The target is a folate-dependent protein for Fe/S cluster synthesis and repair under oxidative stress, from a hydrothermal vent metagenome. Its site is built mostly from helices and loops, and the designs are variants of a 91-residue minibinder.

Target sequence, possibly a single domain: MKIRNPKLKVSGTDAQSFLQGQLSNDIVKIIEGKWQLNAYCQHQGRVIALIWVGKQDDDFLLDFAVDLYAVVKNRLTMFALNAEVVFDKIDEQAEFSEEAQVTLVTSEKFIPQDLNLDIDEVGVSFTKGCYPGQEVVARVHYLGKPKKRLYQLECDFEVSPLDKITLENDTKTVGTVLNQVKSCFFAVLKIAEKEQTLFINNQPIKLLELADFSDQNL

Starting binder: NKTLKELAKIAKKVAKKKYKGKDLDFEYFIDKDELDDKWAVVKVYLAETGEMIYESAAKPDGEIIIDKMYYQMARLDKNGNIIDFIYFTKI

Computed backbone of the complex, before any changes:
Amino acid sequence: MKIRNPKLKVSGTDAQSFLQGQLSNDIVKIIEGKWQLNAYCQHQGRVIALIWVGKQDDDFLLDFAVDLYAVVKNRLTMFALNAEVVFDKIDEQAEFSEEAQVTLVTSEKFIPQDLNLDIDEVGVSFTKGCYPGQEVVARVHYLGKPKKRLYQLECDFEVSPLDKITLENDTKTVGTVLNQVKSCFFAVLKIAEKEQTLFINNQPIKLLELADFSDQNL
Amino acid sequence: NKTLKELAKIAKKVAKKKYKGKDLDFEYFIDKDELDDKWAVVKVYLAETGEMIYESAAKPDGEIIIDKMYYQMARLDKNGNIIDFIYFTKI
Repeated sequence: MKIRNPKLKVSGTDAQSFLQGQLSNDIVKIIEGKWQLNAYCQHQGRVIALIWVGKQDDDFLLDFAVDLYAVVKNRLTMFALNAEVVFDKIDEQAEFSEEAQVTLVTSEKFIPQDLNLDIDEVGVSFTKGCYPGQEVVARVHYLGKPKKRLYQLECDFEVSPLDKITLENDTKTVGTVLNQVKSCFFAVLKIAEKEQTLFINNQPIKLLELADFSDQNL
Repeated sequence: NKTLKELAKIAKKVAKKKYKGKDLDFEYFIDKDELDDKWAVVKVYLAETGEMIYESAAKPDGEIIIDKMYYQMARLDKNGNIIDFIYFTKI
């Protein structure tokens, strides 16, 4: 199982039902000792945060980008209403990130399908009950084909979140950088353009593969 | 926008009741989703801290789908007007 750095513990008698109504995947199906990928979405189905959820007895551990802590904690608290839930901060000394991640700057820029969360329902359940944005996420799923996907790419220069990917000598955006990990980076890219020669700031980049979250459930 | 005005009225009533005596900042706008449907959005903040304390959204044109989006999370009056948002119910 992959080691994670949870930032928030959710406990109380309503913890499971509360998270089930807030997150995109089926919290009921979490197996202790495994992490489940979720999206925390706003009303229009855009991803506020990617949240890995672990179960510890009757408590839930939430791992997401540290710069989203205030946003996620505040939003969950705002929507807890009369639920019997308690939120506790988990202090971490180091952040470890070798994966695709949504951070504060990229929050609310993508839908779950852009981030591959629909593939094998790795981060979205289409058979669970309601959560914020579910209507849009479900309608996108049933009414069309994905037009954008998350890919792993590489280059020998530094890139930043939201940097634009273009075709050669073209100003039209065909992709958007999500985050960089060493010499590799993740970006949401138009599927139709994946076989083209791609650039950031007129410098060529190389597409490696479709990003894959499946190993992180083990 | 008629739906935006309705959401703003509800947000004012709910937020002023829950946060009586606090100064509140209100943000109102139209947003679009991935399917190009337009949404009226209302956000309310505590003026002192900048913390968001309330958010609601509804489609202003065509079918209102707040009930479907949050069909366990939105309260409607007998005429179909939104009177509150509850983002959490027991499953």

Every structure and outcome here is a computer prediction, and no binding has been measured. Each design is compared with the parent sequence, the best one so far. Replaced residues belong to the binder, and the residues they contact belong to the target.

## Leu35 and Phe88

The first design changes leucine 35 to tyrosine and phenylalanine 88 to tyrosine. Both sit in loops, Leu35 resting against Arg139 and Val140, Phe88 without a steady partner. Does this make a weaker binder?

Yes, a far weaker one is predicted, with no reliable placement on the target. Tyrosine may be too bulky at 35, though either replacement could be responsible.

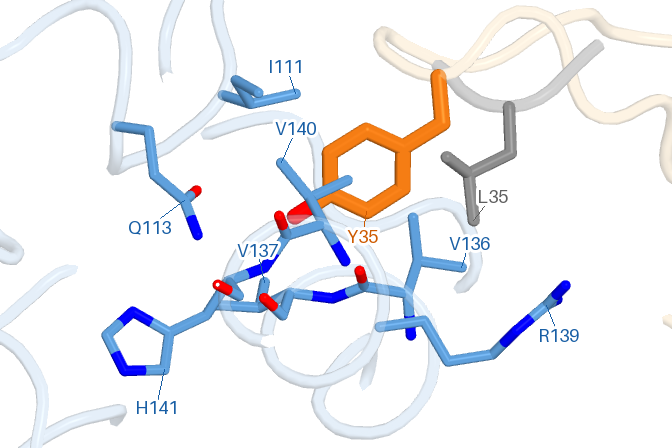
Leucine 35 to tyrosine near Arg139 and Val140, with the old side chain gray, the new one orange and target residues blue. These views use one predicted model apiece and draw its polar contacts as dashes; some don't hold up in repeat predictions, and the text doesn't count them.

## Tyr70 and Tyr87

Two loop replacements follow, tyrosine 70 to phenylalanine and tyrosine 87 to arginine. Tyr70 lies against Tyr131 and Pro132, and Tyr87 against His43 and Phe79. How does affinity change?

Predicted affinity stays about the same, so the parent sequence stands. The binder shifts and neither new residue holds a contact, suggesting that these tyrosines are dispensable.

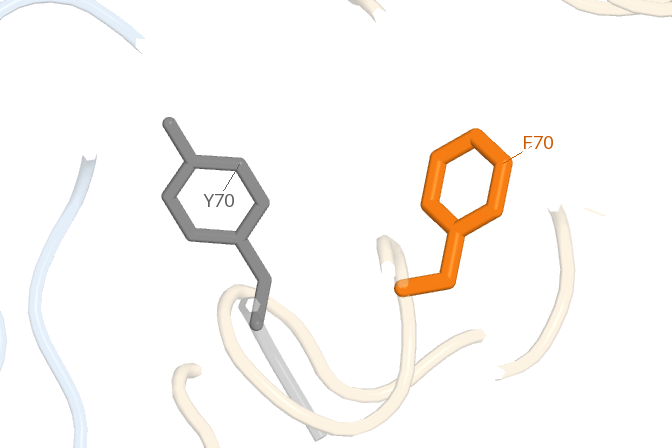
Tyrosine 70 to phenylalanine, with no target residue near enough to draw.

## Leu35 and Ser56

Next come leucine 35 to asparagine, at the contact with Arg139 and Val140, and serine 56 to tyrosine, where a strand grazes His43. Should you prioritize this design?

No, predicted binding falls sharply, and no convincing complex forms. Polar asparagine may suit Val140 poorly, or the large ring at 56 may crowd the interface.

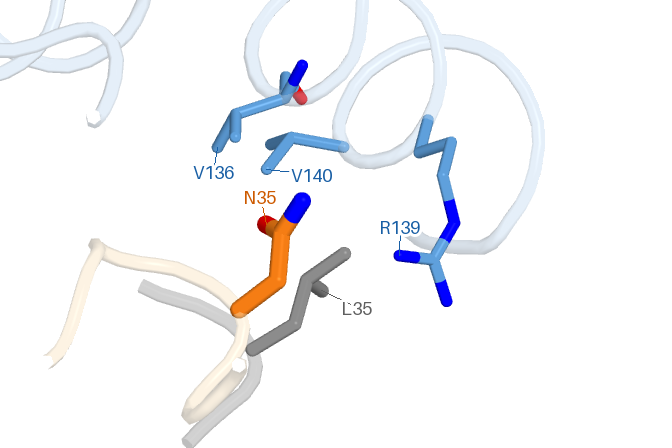
Leucine 35 to asparagine beside Val136, Arg139 and Val140.

## Trp39 and Phe88

This design combines tryptophan 39 to phenylalanine with phenylalanine 88 to asparagine. Trp39 reaches from a strand to Gln44 and Val136, while Phe88 has no lasting contact. Does the binder attach better?

No, it is predicted to attach much less well, in no dependable position. A smaller ring at 39 may cover Val136 poorly, but the two effects cannot be separated.

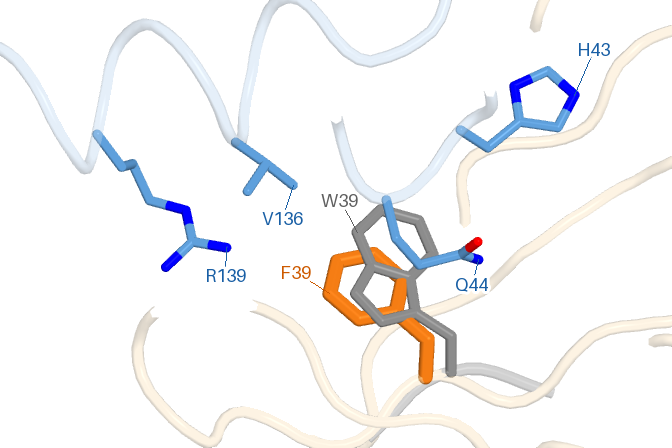
Tryptophan 39 to phenylalanine near Gln44 and Val136.

## Ala57

On a strand, Ala57 fits against His43. Should you expect alanine 57 to lysine to boost binding?

No, expect a steep decline, with the binder's placement left uncertain. A long, charged side chain probably cannot fit where a methyl group meets the histidine.

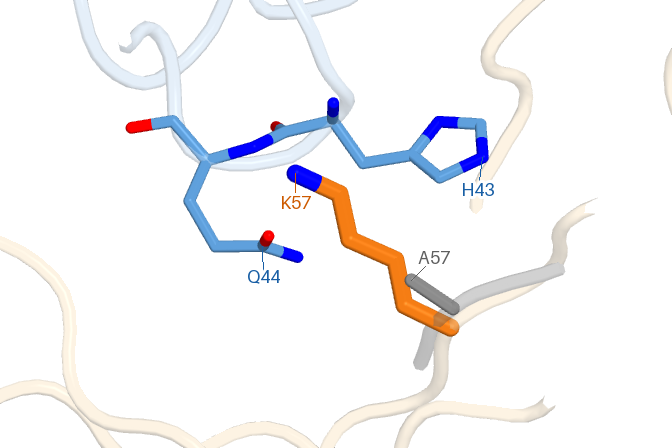
Alanine 57 to lysine beside His43 and Gln44.

## Lys68

Loop residue Lys68 has no steady hold on the target. Does lysine 68 to serine push affinity up or down?

Up, according to the prediction, and this design becomes the parent sequence. The binder shifts, yet Ser68 finds no steady partner either, so direct contacts do not explain the gain.

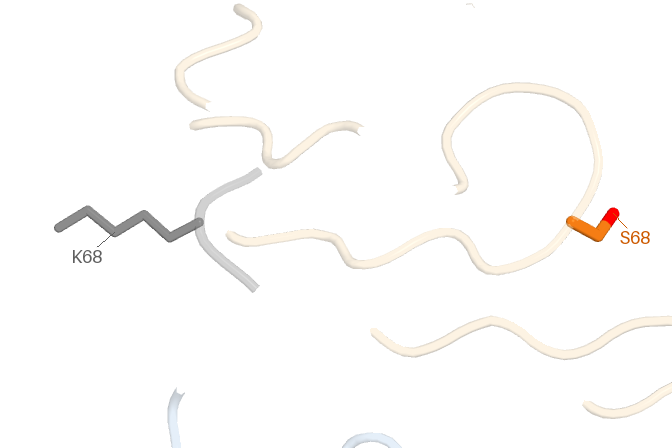
Lysine 68 to serine, with no target residue within drawing range.

## Ala57 and Ile66

Now take alanine 57 to serine, against His43, together with isoleucine 66 to tyrosine, at a loop position with no lasting contact. Is the binder weaker?

It is predicted to be stronger, in fact, and both replacements carry forward. Ser57 hydrogen-bonds to His43 and Gln44, while Tyr66 lies against His43 and Pro132 and hydrogen-bonds to the Gly133 backbone. As the binder shifts, its Ser68 reaches Phe79 and its Met52 loses a backbone bond to Asn74. Either new hydroxyl could be helping at this polar patch.

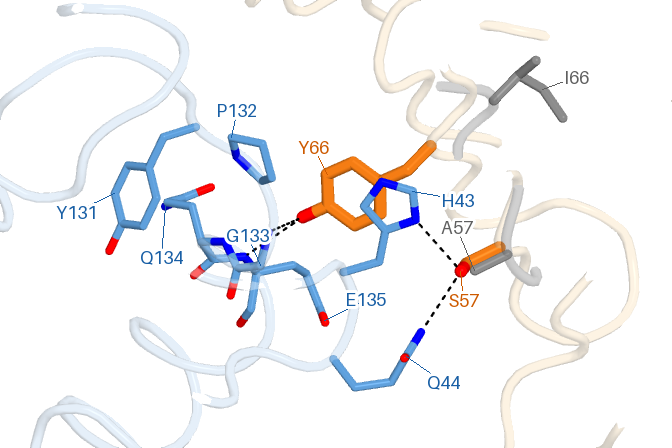
Isoleucine 66 to tyrosine and alanine 57 to serine near His43, Gln44, Pro132 and Gly133.

## Phe88

In the current parent sequence, Phe88 just brushes Gly21 and Cys130. What does phenylalanine 88 to methionine do to affinity?

The model leaves it essentially unchanged, and the replacement is dropped. Met88 settles against Cys130 and Tyr131, and the binder's Met52 regains its bond to Asn74, but these additions apparently count for little.

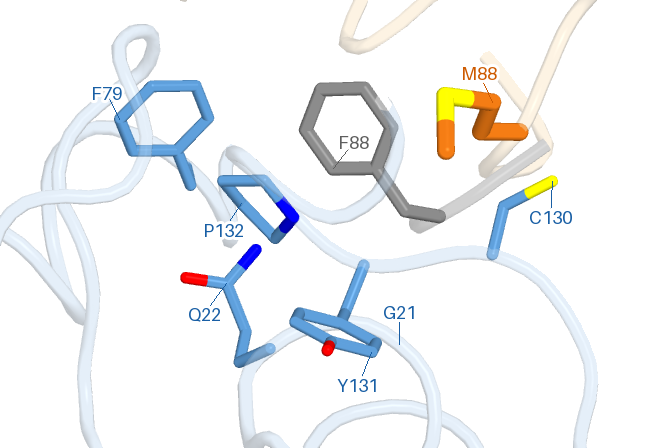
Phenylalanine 88 to methionine near Gly21, Cys130 and Tyr131.

## Glu34, Lys59, Ser68 and Met73

Here the replacements are glutamate 34 to leucine, lysine 59 to phenylalanine, serine 68 to tyrosine and methionine 73 to histidine. Loop residue Glu34 touches Ile111 and Val140 near the like-charged Asp114, and Ser68 meets Met78 and Phe79. On the strands, Lys59 forms a salt bridge with Glu135 close to Arg139, and Met73 skims Glu135. Is this design a priority to make?

No, predicted binding drops heavily, without a trustworthy bound arrangement. Losing the salt bridge or crowding position 68 could explain it, but no replacement is isolated.

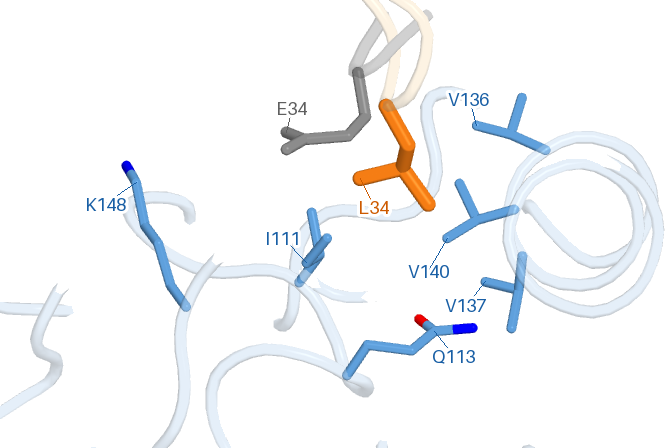
Glutamate 34 to leucine near Ile111, Val140 and Lys148.

## Thr89

Thr89, in a loop, only grazes Phe18 and Phe79. After threonine 89 to isoleucine, does the binder attach better?

No, it is modelled to attach about as before, and the parent sequence stays. Ile89 nestles against Phe18 and Leu81, a sensible hydrophobic match that seems to add little.

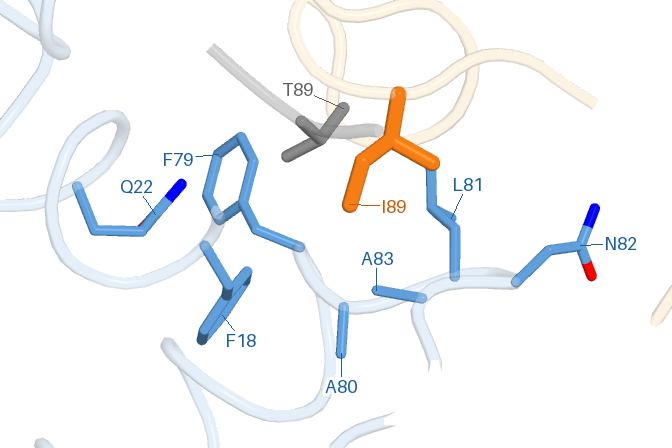
Threonine 89 to isoleucine near Phe18, Phe79 and Leu81.

## Glu34

Glu34 contacts Ile111 and Val140, with Asp114 nearby. Is a boost likely from glutamate 34 to aspartate?

No, expect no real change, so glutamate remains. The shorter Asp34 keeps Ile111, loses Val140 and still sits near Asp114, suggesting that this Val140 contact matters little.

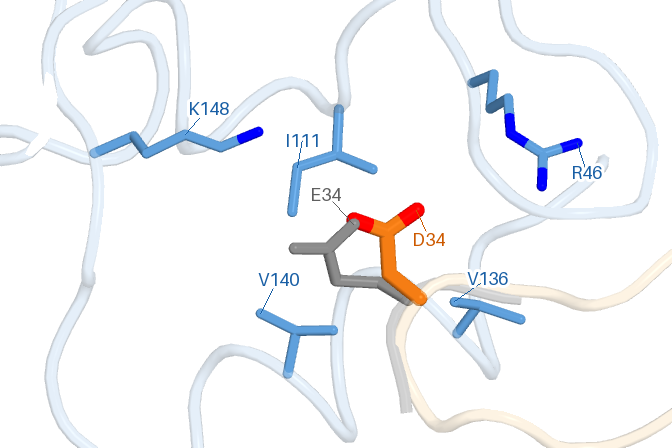
Glutamate 34 to aspartate near Ile111 and Val140.

## Asp31, Leu35, Ile53 and Tyr66

This design joins aspartate 31 to serine, leucine 35 to glutamate, isoleucine 53 to methionine and tyrosine 66 to methionine. On the strands, Asp31 touches Gln44 and pairs with Arg46, and Ile53 brushes Met78. Leu35 covers Arg139 and Val140, while Tyr66 engages His43, Pro132 and Gly133. Which way does affinity move?

Far down, in the prediction. Ser31 offers Arg46 a hydrogen bond instead of a salt bridge, Glu35 scarcely reaches Arg139, Met53 still only brushes Met78, and Met66 has no steady partner. The binder's Asp37 also loses its salt bridge to Arg139. Together these losses probably outweigh a few new contacts elsewhere.

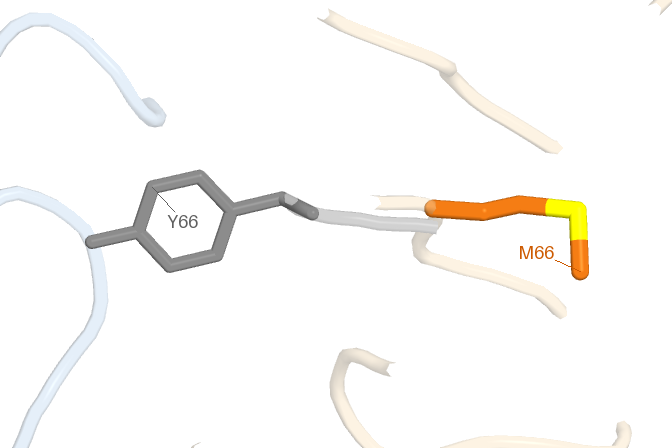
Tyrosine 66 to methionine, with no target residue close enough to show.

## Asp37 and Trp39

On one strand, Asp37 forms a salt bridge with Arg139, and Trp39 leans on Gln44 and Val136. Do aspartate 37 to tryptophan and tryptophan 39 to asparagine weaken the binder?

Yes, greatly, in the model, which finds no reliable way to seat it. Removing a charge pair and a broad packing surface is likely costly, though their shares are unknown.

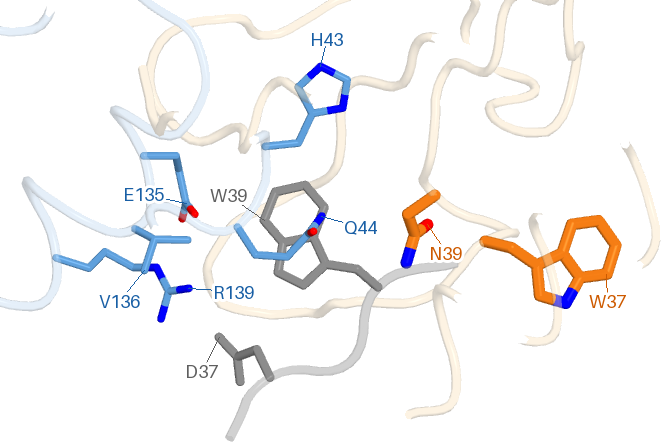
Tryptophan 39 to asparagine and aspartate 37 to tryptophan near Gln44, Val136 and Arg139.

## Ser57

Ser57 touches His43 and hydrogen-bonds to it and to Gln44. How does serine 57 to alanine affect affinity?

It lowers predicted affinity, so serine stays. Ala57 still touches His43 but forms neither bond. The binder's Glu55 gains a hydrogen bond to His43, while its Tyr66 loses the one to Gly133. This isolates a benefit of serine, probably from a hydroxyl small enough to fit where lysine could not.

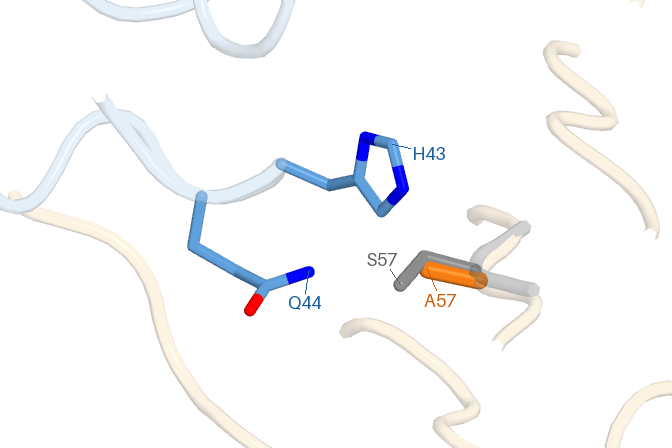
Serine 57 to alanine beside His43 and Gln44.

## Lys18, Pro60, Asp67 and Tyr71

Consider lysine 18 to tyrosine, proline 60 to threonine, aspartate 67 to serine and tyrosine 71 to leucine. Lys18, in a helix, grazes Leu81. The rest lie in loops, where only Asp67 makes even light contact, with Phe79. Does this design deserve priority?

Yes, predicted binding rises, and all four are kept. Ser67 brushes His43 and Phe79, and the others make no steady contact. The binder's Tyr66 trades Pro132 and Gly133 for a hydrogen bond to Glu135, and its Asp33 no longer sits near that same negative charge. The benefit may be indirect and cannot be assigned to one replacement.

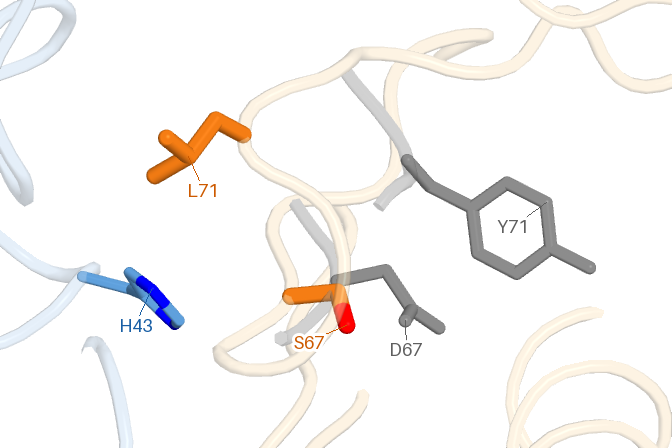
Tyrosine 71 to leucine and aspartate 67 to serine, with the target's His43.

## What the predictions favor

That design is the best overall, with a confidently modelled interface and far better predicted binding than the start. It carries Tyr18, Ser57, Thr60, Tyr66, Ser67, Ser68 and Leu71.

Its sequence: NKTLKELAKIAKKVAKKYYKGKDLDFEYFIDKDELDDKWAVVKVYLAETGEMIYESSAKTDGEIIYSSMYLQMARLDKNGNIIDFIYFTKI

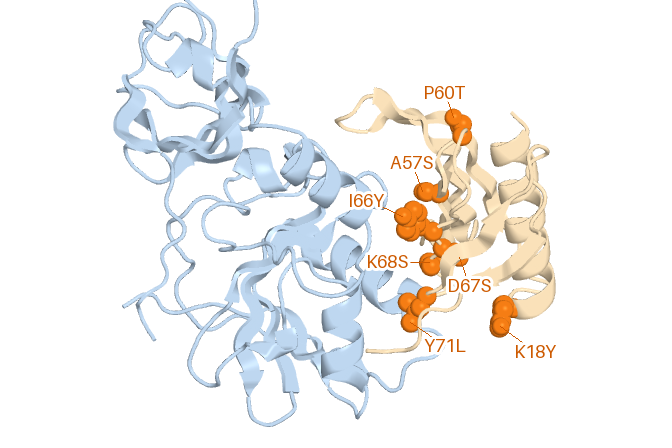
The whole complex, with the target pale blue, the binder pale orange and side chains that differ from the start as orange spheres.

The predictions favor a small hydrogen-bonding side chain at binder position 57, facing the target's His43 and Gln44, and serine over lysine at 68, beside Met78 and Phe79. They also favor keeping leucine at 35 against Arg139 and Val140, tryptophan at 39 against Gln44 and Val136, and tyrosine at 66 between His43 and Glu135, although these were only changed alongside other positions.

Salt bridges complete the modelled interface: binder Asp31, Asp37, Glu55, Lys59 and Lys90 meet target Arg46, Arg139, Arg75, Glu135 and Asp14, respectively. None was tested alone. Extra hydrophobic contact at 88 or 89 brings no predicted gain. Avoid lysine at 57, and be wary of combinations that disturb the packing at 35 and 39 or remove the neighboring charge pairs.